Client: The target is nuclear transport factor 2A from Actinidia: MDPDAVAKAFVEHYYTTFDSNRAGLANLYQESSMLTFEGQNTQGCQSIVAKLTSLPFQQCQHAITTVDCQPSGPAGGMIVFVSGDLQLTGEQHALKFSQLLED

The starting minibinder is: QSLPRATKQFLYRPDEPGSHTLSIIRRDDDGDEYEITAEVRTEPDGDGWVESYTLRVRLIRRRRQ

Co-folded model of the target and the binder:
Amino acid sequence: MDPDAVAKAFVEHYYTTFDSNRAGLANLYQESSMLTFEGQNTQGCQSIVAKLTSLPFQQCQHAITTVDCQPSGPAGGMIVFVSGDLQLTGEQHALKFSQLLED
Amino acid sequence: QSLPRATKQFLYRPDEPGSHTLSIIRRDDDGDEYEITAEVRTEPDGDGWVESYTLRVRLIRRRRQ
């Protein structure tokens, strides 16, 4: 199986879930997971989903520009860098986003 | 199957040149800690933007038993 294809599919699923049913992200995080969002650290799937659902925007659309997947070690971990645009409903201009993931 | 153990996200405006750093701490099965870092830089390029990034992995701490 191609690890790049697996990572890209996960990224697409992640942002589709974020944009359509943000609470569903609870299925994608573990209790050991850590989210840092704009300098704030949040640990645990319940706390992470609560943080993400409390953000000051309701509807949004991620448009992915870049997905770059690298092995994180010989044991098969993956580092994924993602960047693109975030369009918030009701806003004229999209924001840029960058995200670094490790699975 | 593949769930993020750590993630870091940064939002920024497209009309501001600048740079930012995303970092994740990874612990392997031996308990060693590694820092995985993306350094991201944005600049204007005509009526758009150029974004560049570097990824690095650095050992920061060995676990003690």

Consultant: All structures here, and all verdicts on whether binding rises, falls or holds, are computed rather than measured.

Client: Do S2P, R13G, I36K and Y53D together reduce binding?

Consultant: Yes, they are predicted to, leaving no reliable pose. The binder's Ile36 lay against target Ile79, and its Tyr53 against target Phe81 and Asp68. Charges may suit neither site, though no edit is isolated. The start remains the incumbent.

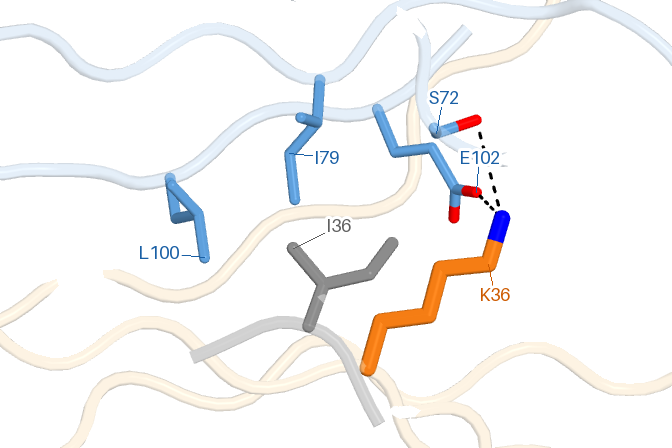
I36K with target Ser72, Ile79, Leu100 and Glu102, showing the old side chain gray, the new orange and target residues blue. Here and below, any dashes link polar atoms that lie close in one sampled model; only those that persist from model to model count as bonds in the text.

Client: Would P4I with K8A be a step backward?

Consultant: No, a large predicted step forward, and both are kept. Just before the binder's first strand, Ile4 retains proline's contacts with target Phe10 and Tyr29 and adds Tyr14. Unlike proline it has a backbone NH, which may explain its new hydrogen bond to target Leu28. Ala8 stops touching target Thr36 but keeps its backbone bond to Leu100.

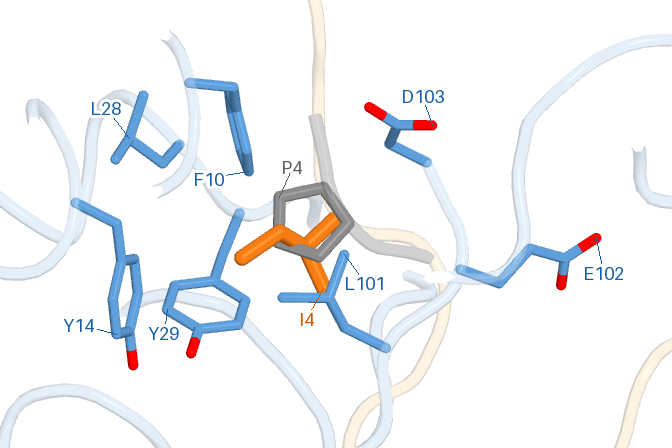
P4I with target Phe10, Tyr14, Leu28 and Tyr29.

Client: Is binding preserved, improved or reduced following R5K and L11Y?

Consultant: Improved, in the predictions, so this becomes the incumbent. In the first strand, Tyr11 fills leucine's place among target Phe37, Phe57, Leu86 and Phe97 and hydrogen-bonds to His62, plausibly through its hydroxyl. Lys5 adds contact with the target's acidic Glu102 and Asp103. Either could help.

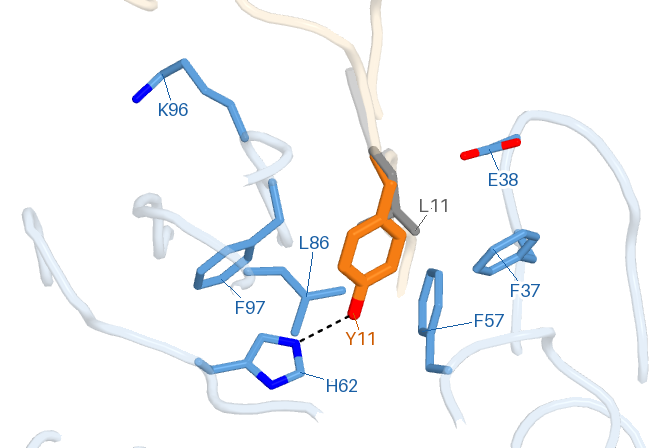
L11Y with target Phe37, Phe57, His62, Leu86 and Phe97.

Client: What happens to binding in the Q9L, F10G variant?

Consultant: It is predicted to go down, so neither stays. Leu9 loses glutamine's hydrogen bonds to target Gln99 and Glu38. Gly10 no longer rests against Glu38, and its flexibility may loosen the binder's first strand.

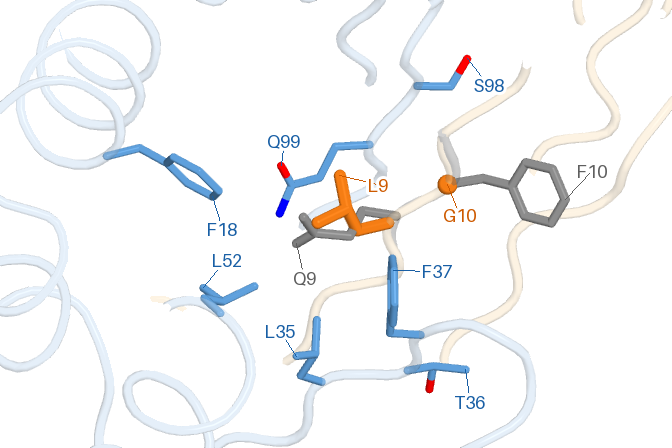
Q9L and F10G with target Leu35, Phe37, Ser98 and Gln99.

Client: Does the L22A, D29N variant lose affinity?

Consultant: Yes, a large loss is predicted, and the incumbent stands. Leu22, in the binder's second strand, covered target Ser98, Gln99 and Leu100; alanine only grazes Leu100. Loop residue Asp29 hardly reached the target, so the missing leucine is the likelier cause.

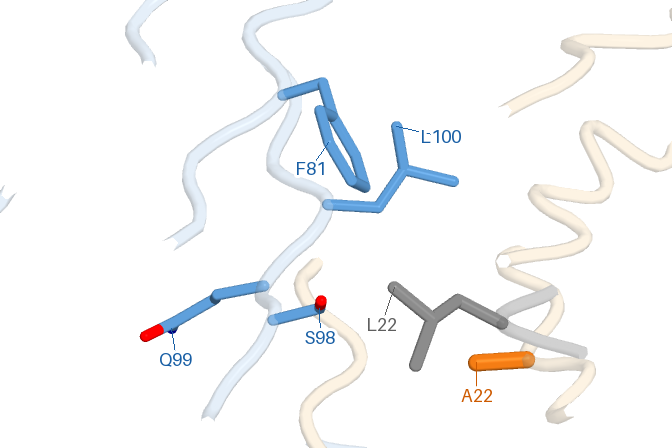
L22A with target Phe81, Ser98, Gln99 and Leu100.

Client: Do S2A and A38K reduce binding?

Consultant: Yes, modelled binding falls, and both are dropped. Ala2 touches target Phe10 as serine did. In the third strand, Lys38 trades alanine's contact with target Phe81 for hydrogen bonds to Val82 and Ser98. A long, charged side chain may fit poorly on this hydrophobic patch.

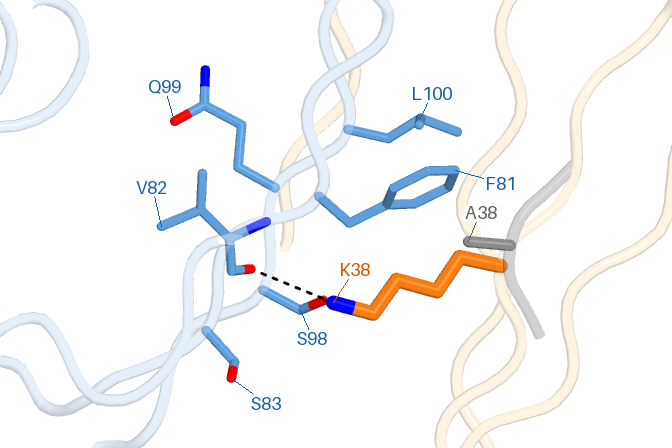
A38K with target Phe81, Val82 and Ser98.

Client: Would I4W with K5H be a step backward?

Consultant: Yes, predicted binding worsens sharply, so we discard them. Trp4 reaches further, to target Gln99 and Leu101, but His5 and the binder's Ala6 lose their backbone bonds to target Glu102. Extra bulk may disturb the strand pairing, though histidine could also be responsible.

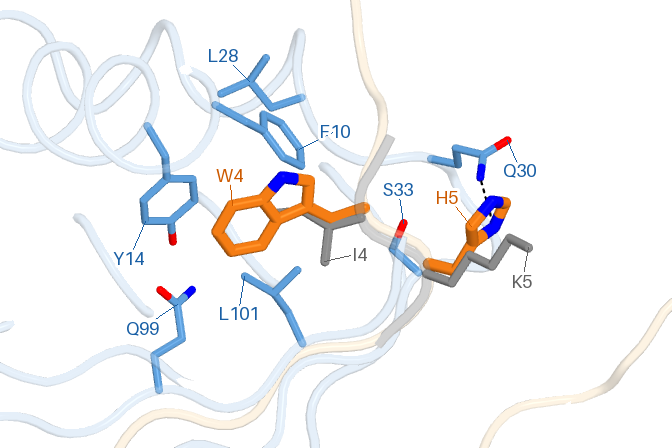
I4W and K5H with target Phe10, Tyr14, Gln30, Gln99 and Leu101.

Client: Is binding preserved, improved or reduced following Y11R and L55I?

Consultant: Preserved, by prediction, and the incumbent stays. Arg11 gives up target Phe57, Phe97 and His62 but forms a salt bridge with Glu38, while fourth-strand Ile55 picks up target Phe81. These gains may offset the losses.

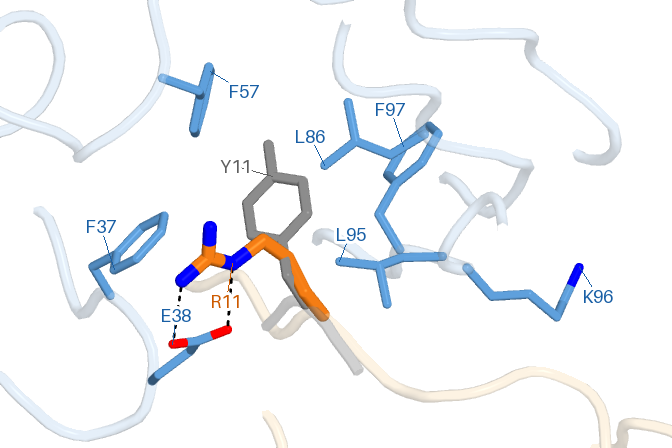
Y11R with target Phe37, Glu38, Phe57 and Phe97.

Client: What happens to binding with T7P and E51T?

Consultant: It likely goes down in the model, so neither is kept. First-strand Thr7 hydrogen-bonded to target Thr36, Gln99 and Leu100; proline, with neither hydroxyl nor backbone NH, loses those bonds. Fourth-strand Thr51 swaps a bond to target Ser83 for contact with Lys96.

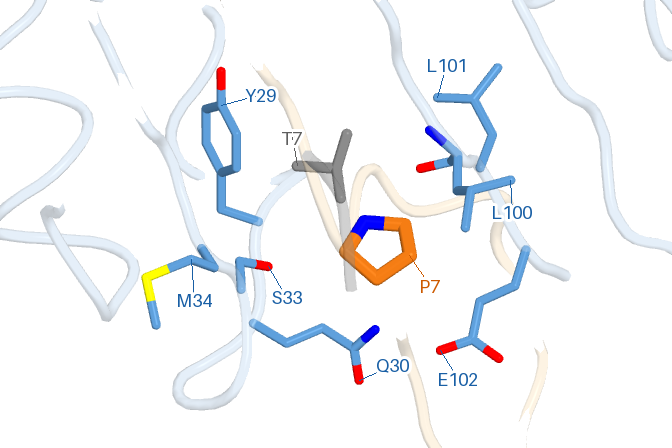
T7P with target Met34, Leu100, Leu101 and Glu102.

Client: Does the A8Q, E51H variant lose affinity?

Consultant: No, computed affinity is preserved, leaving the incumbent in place. Gln8 touches target Thr36 and retains the backbone bond to Leu100. His51 also exchanges target Ser83 for Lys96, suggesting that the Ser83 bond is dispensable and that proline caused the previous round's decline.

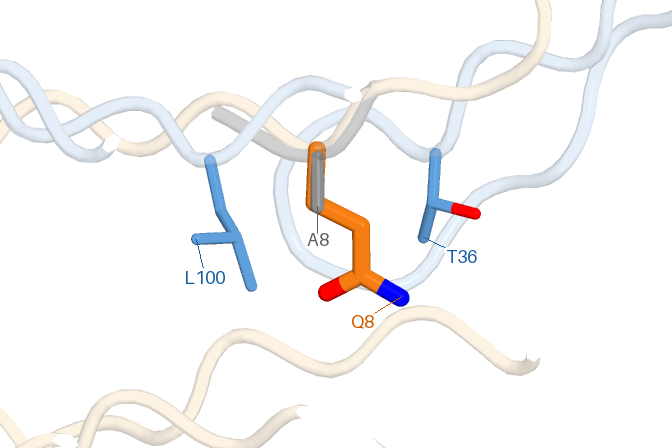
A8Q with target Thr36 and Leu100.

Client: Do T7I, Q9K, A38F and E51D reduce binding?

Consultant: Yes, severely in the predictions, with no trustworthy pose, so all are dropped. The binder's Thr7 and Gln9 both hydrogen-bonded to target Gln99 beside Leu35. Isoleucine lacks the hydroxyl, lysine brings charge, and Phe38 might crowd target Phe81. Their effects cannot be separated.

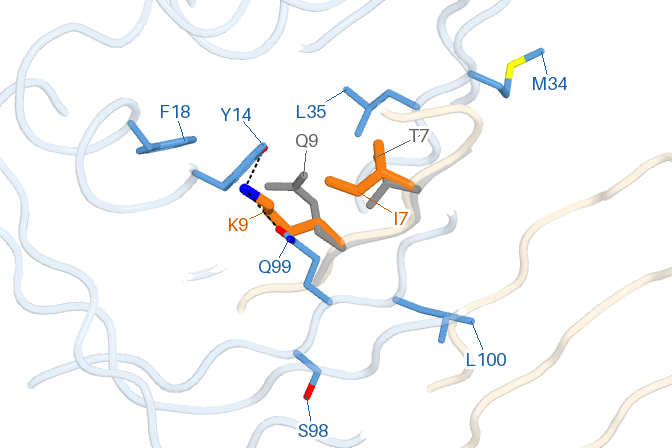
Q9K and T7I with target Leu35, Gln99 and Leu100.

Client: Would K5R, Y11W, L22T and E51I be a step backward?

Consultant: Yes, a large predicted one, and none is retained. Trp11 touches more of the target's hydrophobic pocket but loses the His62 bond. Arg5 keeps its backbone pairing, and Ile51 makes no lasting contact. Thr22 abandons target Ser98 through Leu100, much as alanine did, making it a suspect.

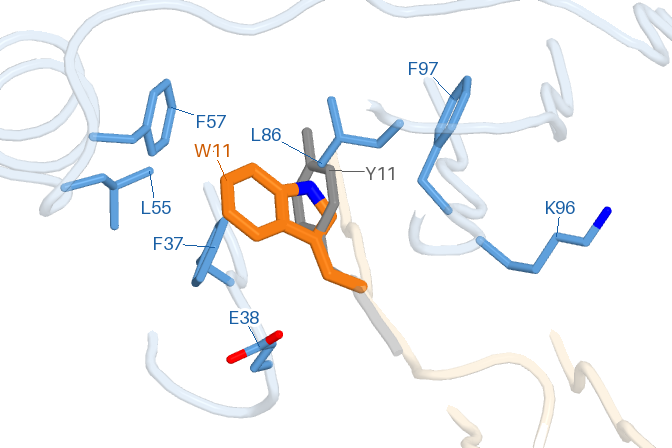
Y11W with target Phe37, Leu55, Phe57, Leu86 and Phe97.

Client: Is binding preserved, improved or reduced following L3G, F10A, P14A and G48E?

Consultant: Improved, as modelled, and all carry forward. Gly3 loosens contact with target Leu28 and Gln30, Ala10 keeps its backbone bond to Ser98, Ala14 still touches Lys96, and Glu48 has no steady partner. That hardly explains the gain, although the binder's Ile4 now reaches target Leu101 and its Tyr12 bonds to Ser98.

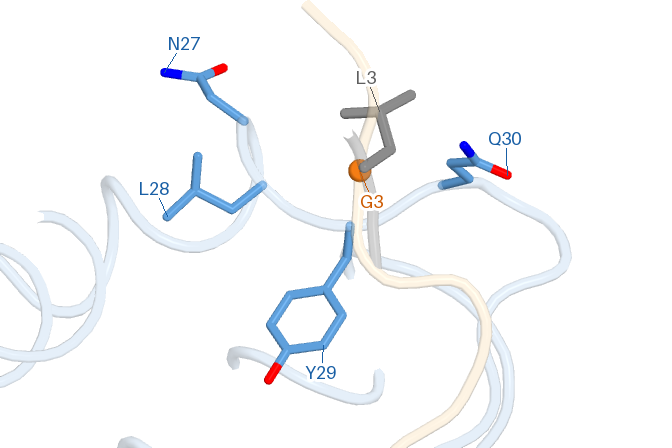
L3G with target Asn27, Leu28, Tyr29 and Gln30.

Client: What happens to binding with Q9L and R26V?

Consultant: It is expected to stay put, as does the incumbent. Leu9 loses the hydrogen bond to target Gln99 but still lies against it and Phe37. Second-strand Val26 gives up arginine's bond to target Ser72 and salt bridge with Glu102, apparently at little cost.

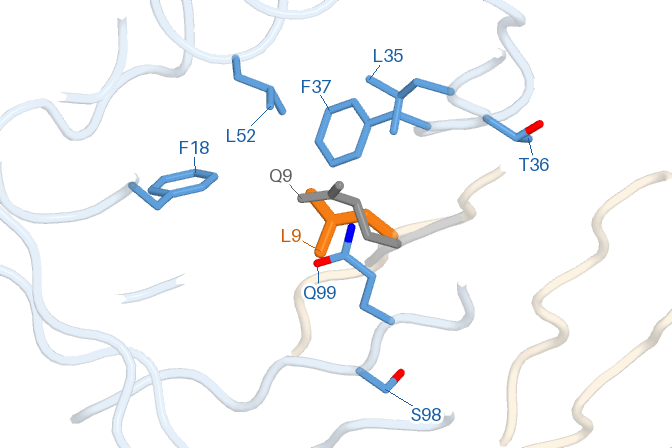
Q9L with target Leu35, Phe37 and Gln99.

Client: Does the Q9L, T42L variant lose affinity?

Consultant: No, predicted affinity is preserved, and the incumbent remains. Leu9 behaves as before. Third-strand Leu42 touches target Lys96, where threonine had no stable contact, without evident benefit.

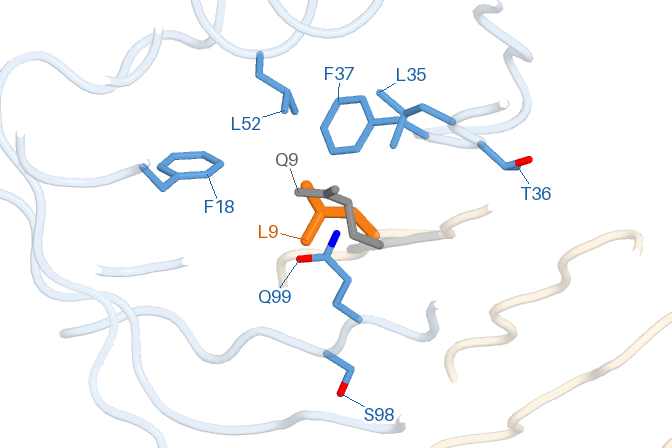
Q9L with target Thr36, Phe37 and Gln99.

Client: Do A6D and Q9L reduce binding?

Consultant: No, modelled binding holds, and we keep the incumbent. First-strand Asp6 preserves alanine's backbone bond to target Glu102. Leu9 is tolerated again, pointing to F10G as the earlier problem, though that was on a different incumbent.

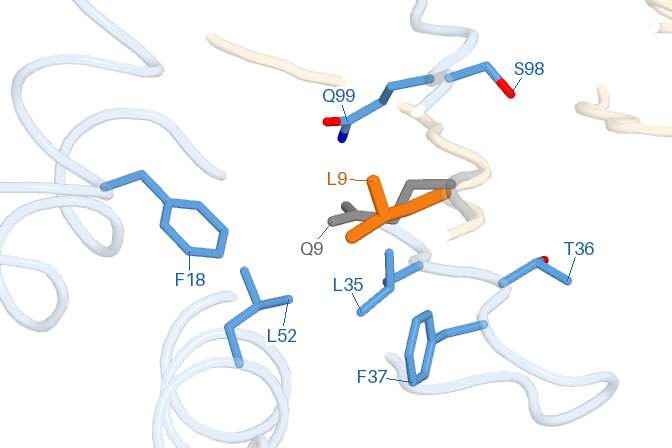
Q9L with target Phe18, Leu35, Phe37 and Gln99.

Client: Would S2V with Y11R be a step backward?

Consultant: Yes, predicted binding worsens greatly, so both are dropped. The binder's Ser2 only brushed target Asp103, and valine has no steady contact. Arg11 again trades target Phe57, Phe97 and His62 for the Glu38 salt bridge. That trade was tolerated alongside L55I, so its cost may depend on the surrounding sequence.

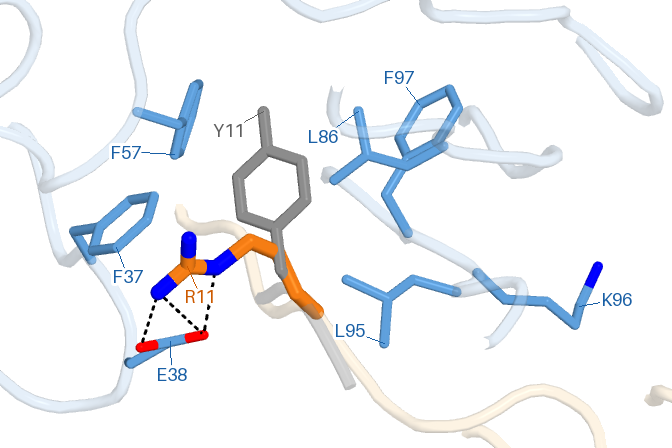
Y11R with target Phe37, Glu38, Phe57, Leu86 and Phe97.

Client: Is binding preserved, improved or reduced following Y12W and E51D?

Consultant: Reduced, in the predictions, so neither stays. First-strand Trp12 still lies on target Lys96 and Phe97 but loses tyrosine's hydrogen bond to Ser98, as does the binder's His20. Asp51 gains a salt bridge with target Lys96, which apparently fails to compensate.

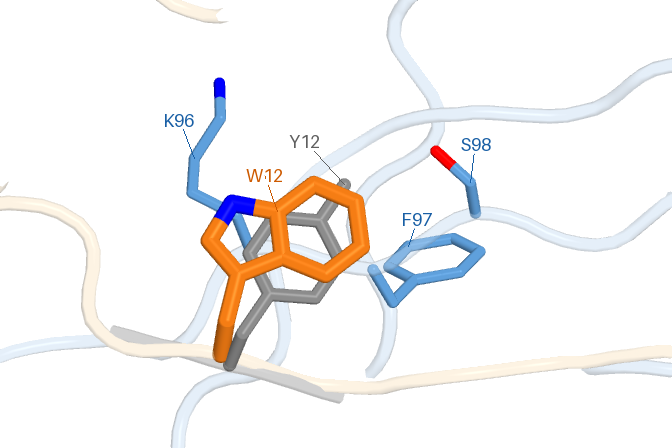
Y12W with target Lys96, Phe97 and Ser98.

Client: Which design is best overall?

Consultant: The incumbent, carrying L3G, P4I, R5K, K8A, F10A, L11Y, P14A and G48E. It has a confidently modelled interface and is predicted to bind far better than the start: QSGIKATAQAYYRADEPGSHTLSIIRRDDDGDEYEITAEVRTEPDGDEWVESYTLRVRLIRRRRQ

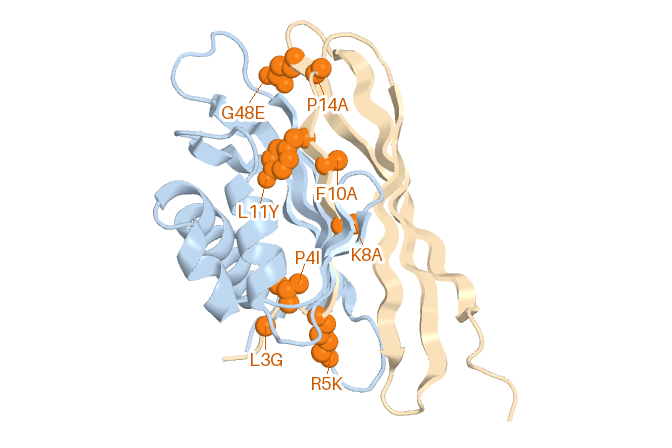
The final complex, with the target pale blue, the binder pale orange and side chains that differ from the start as orange spheres.

Client: What does this target want from a binder?

Consultant: The predictions favor a strand, binder residues 5 to 12, whose backbone pairs with the target on both sides, at Met34 to Thr36 and Lys96 to Glu102. Along and just before it, they favor isoleucine at 4 against target Phe10, Tyr14 and Tyr29, threonine at 7 bonding to Gln99, tyrosine at 11 combining hydrophobic packing with a bond to His62, and tyrosine at 12 reaching Ser98. Behind that strand, they favor a leucine-sized hydrophobe at 22 over target Leu100, small alanine at 38 against Phe81, and keeping Ile36 and Tyr53.

Binder positions 6, 8 and 26 look tolerant, and 9 accepts glutamine or leucine. The predictions argue against proline or glycine within the paired strand, shrinking Leu22, charge against target Phe81, and tryptophan at 4, 11 or 12, while arginine at 11 is risky. Because the edits came in groups, each of these preferences is an inference.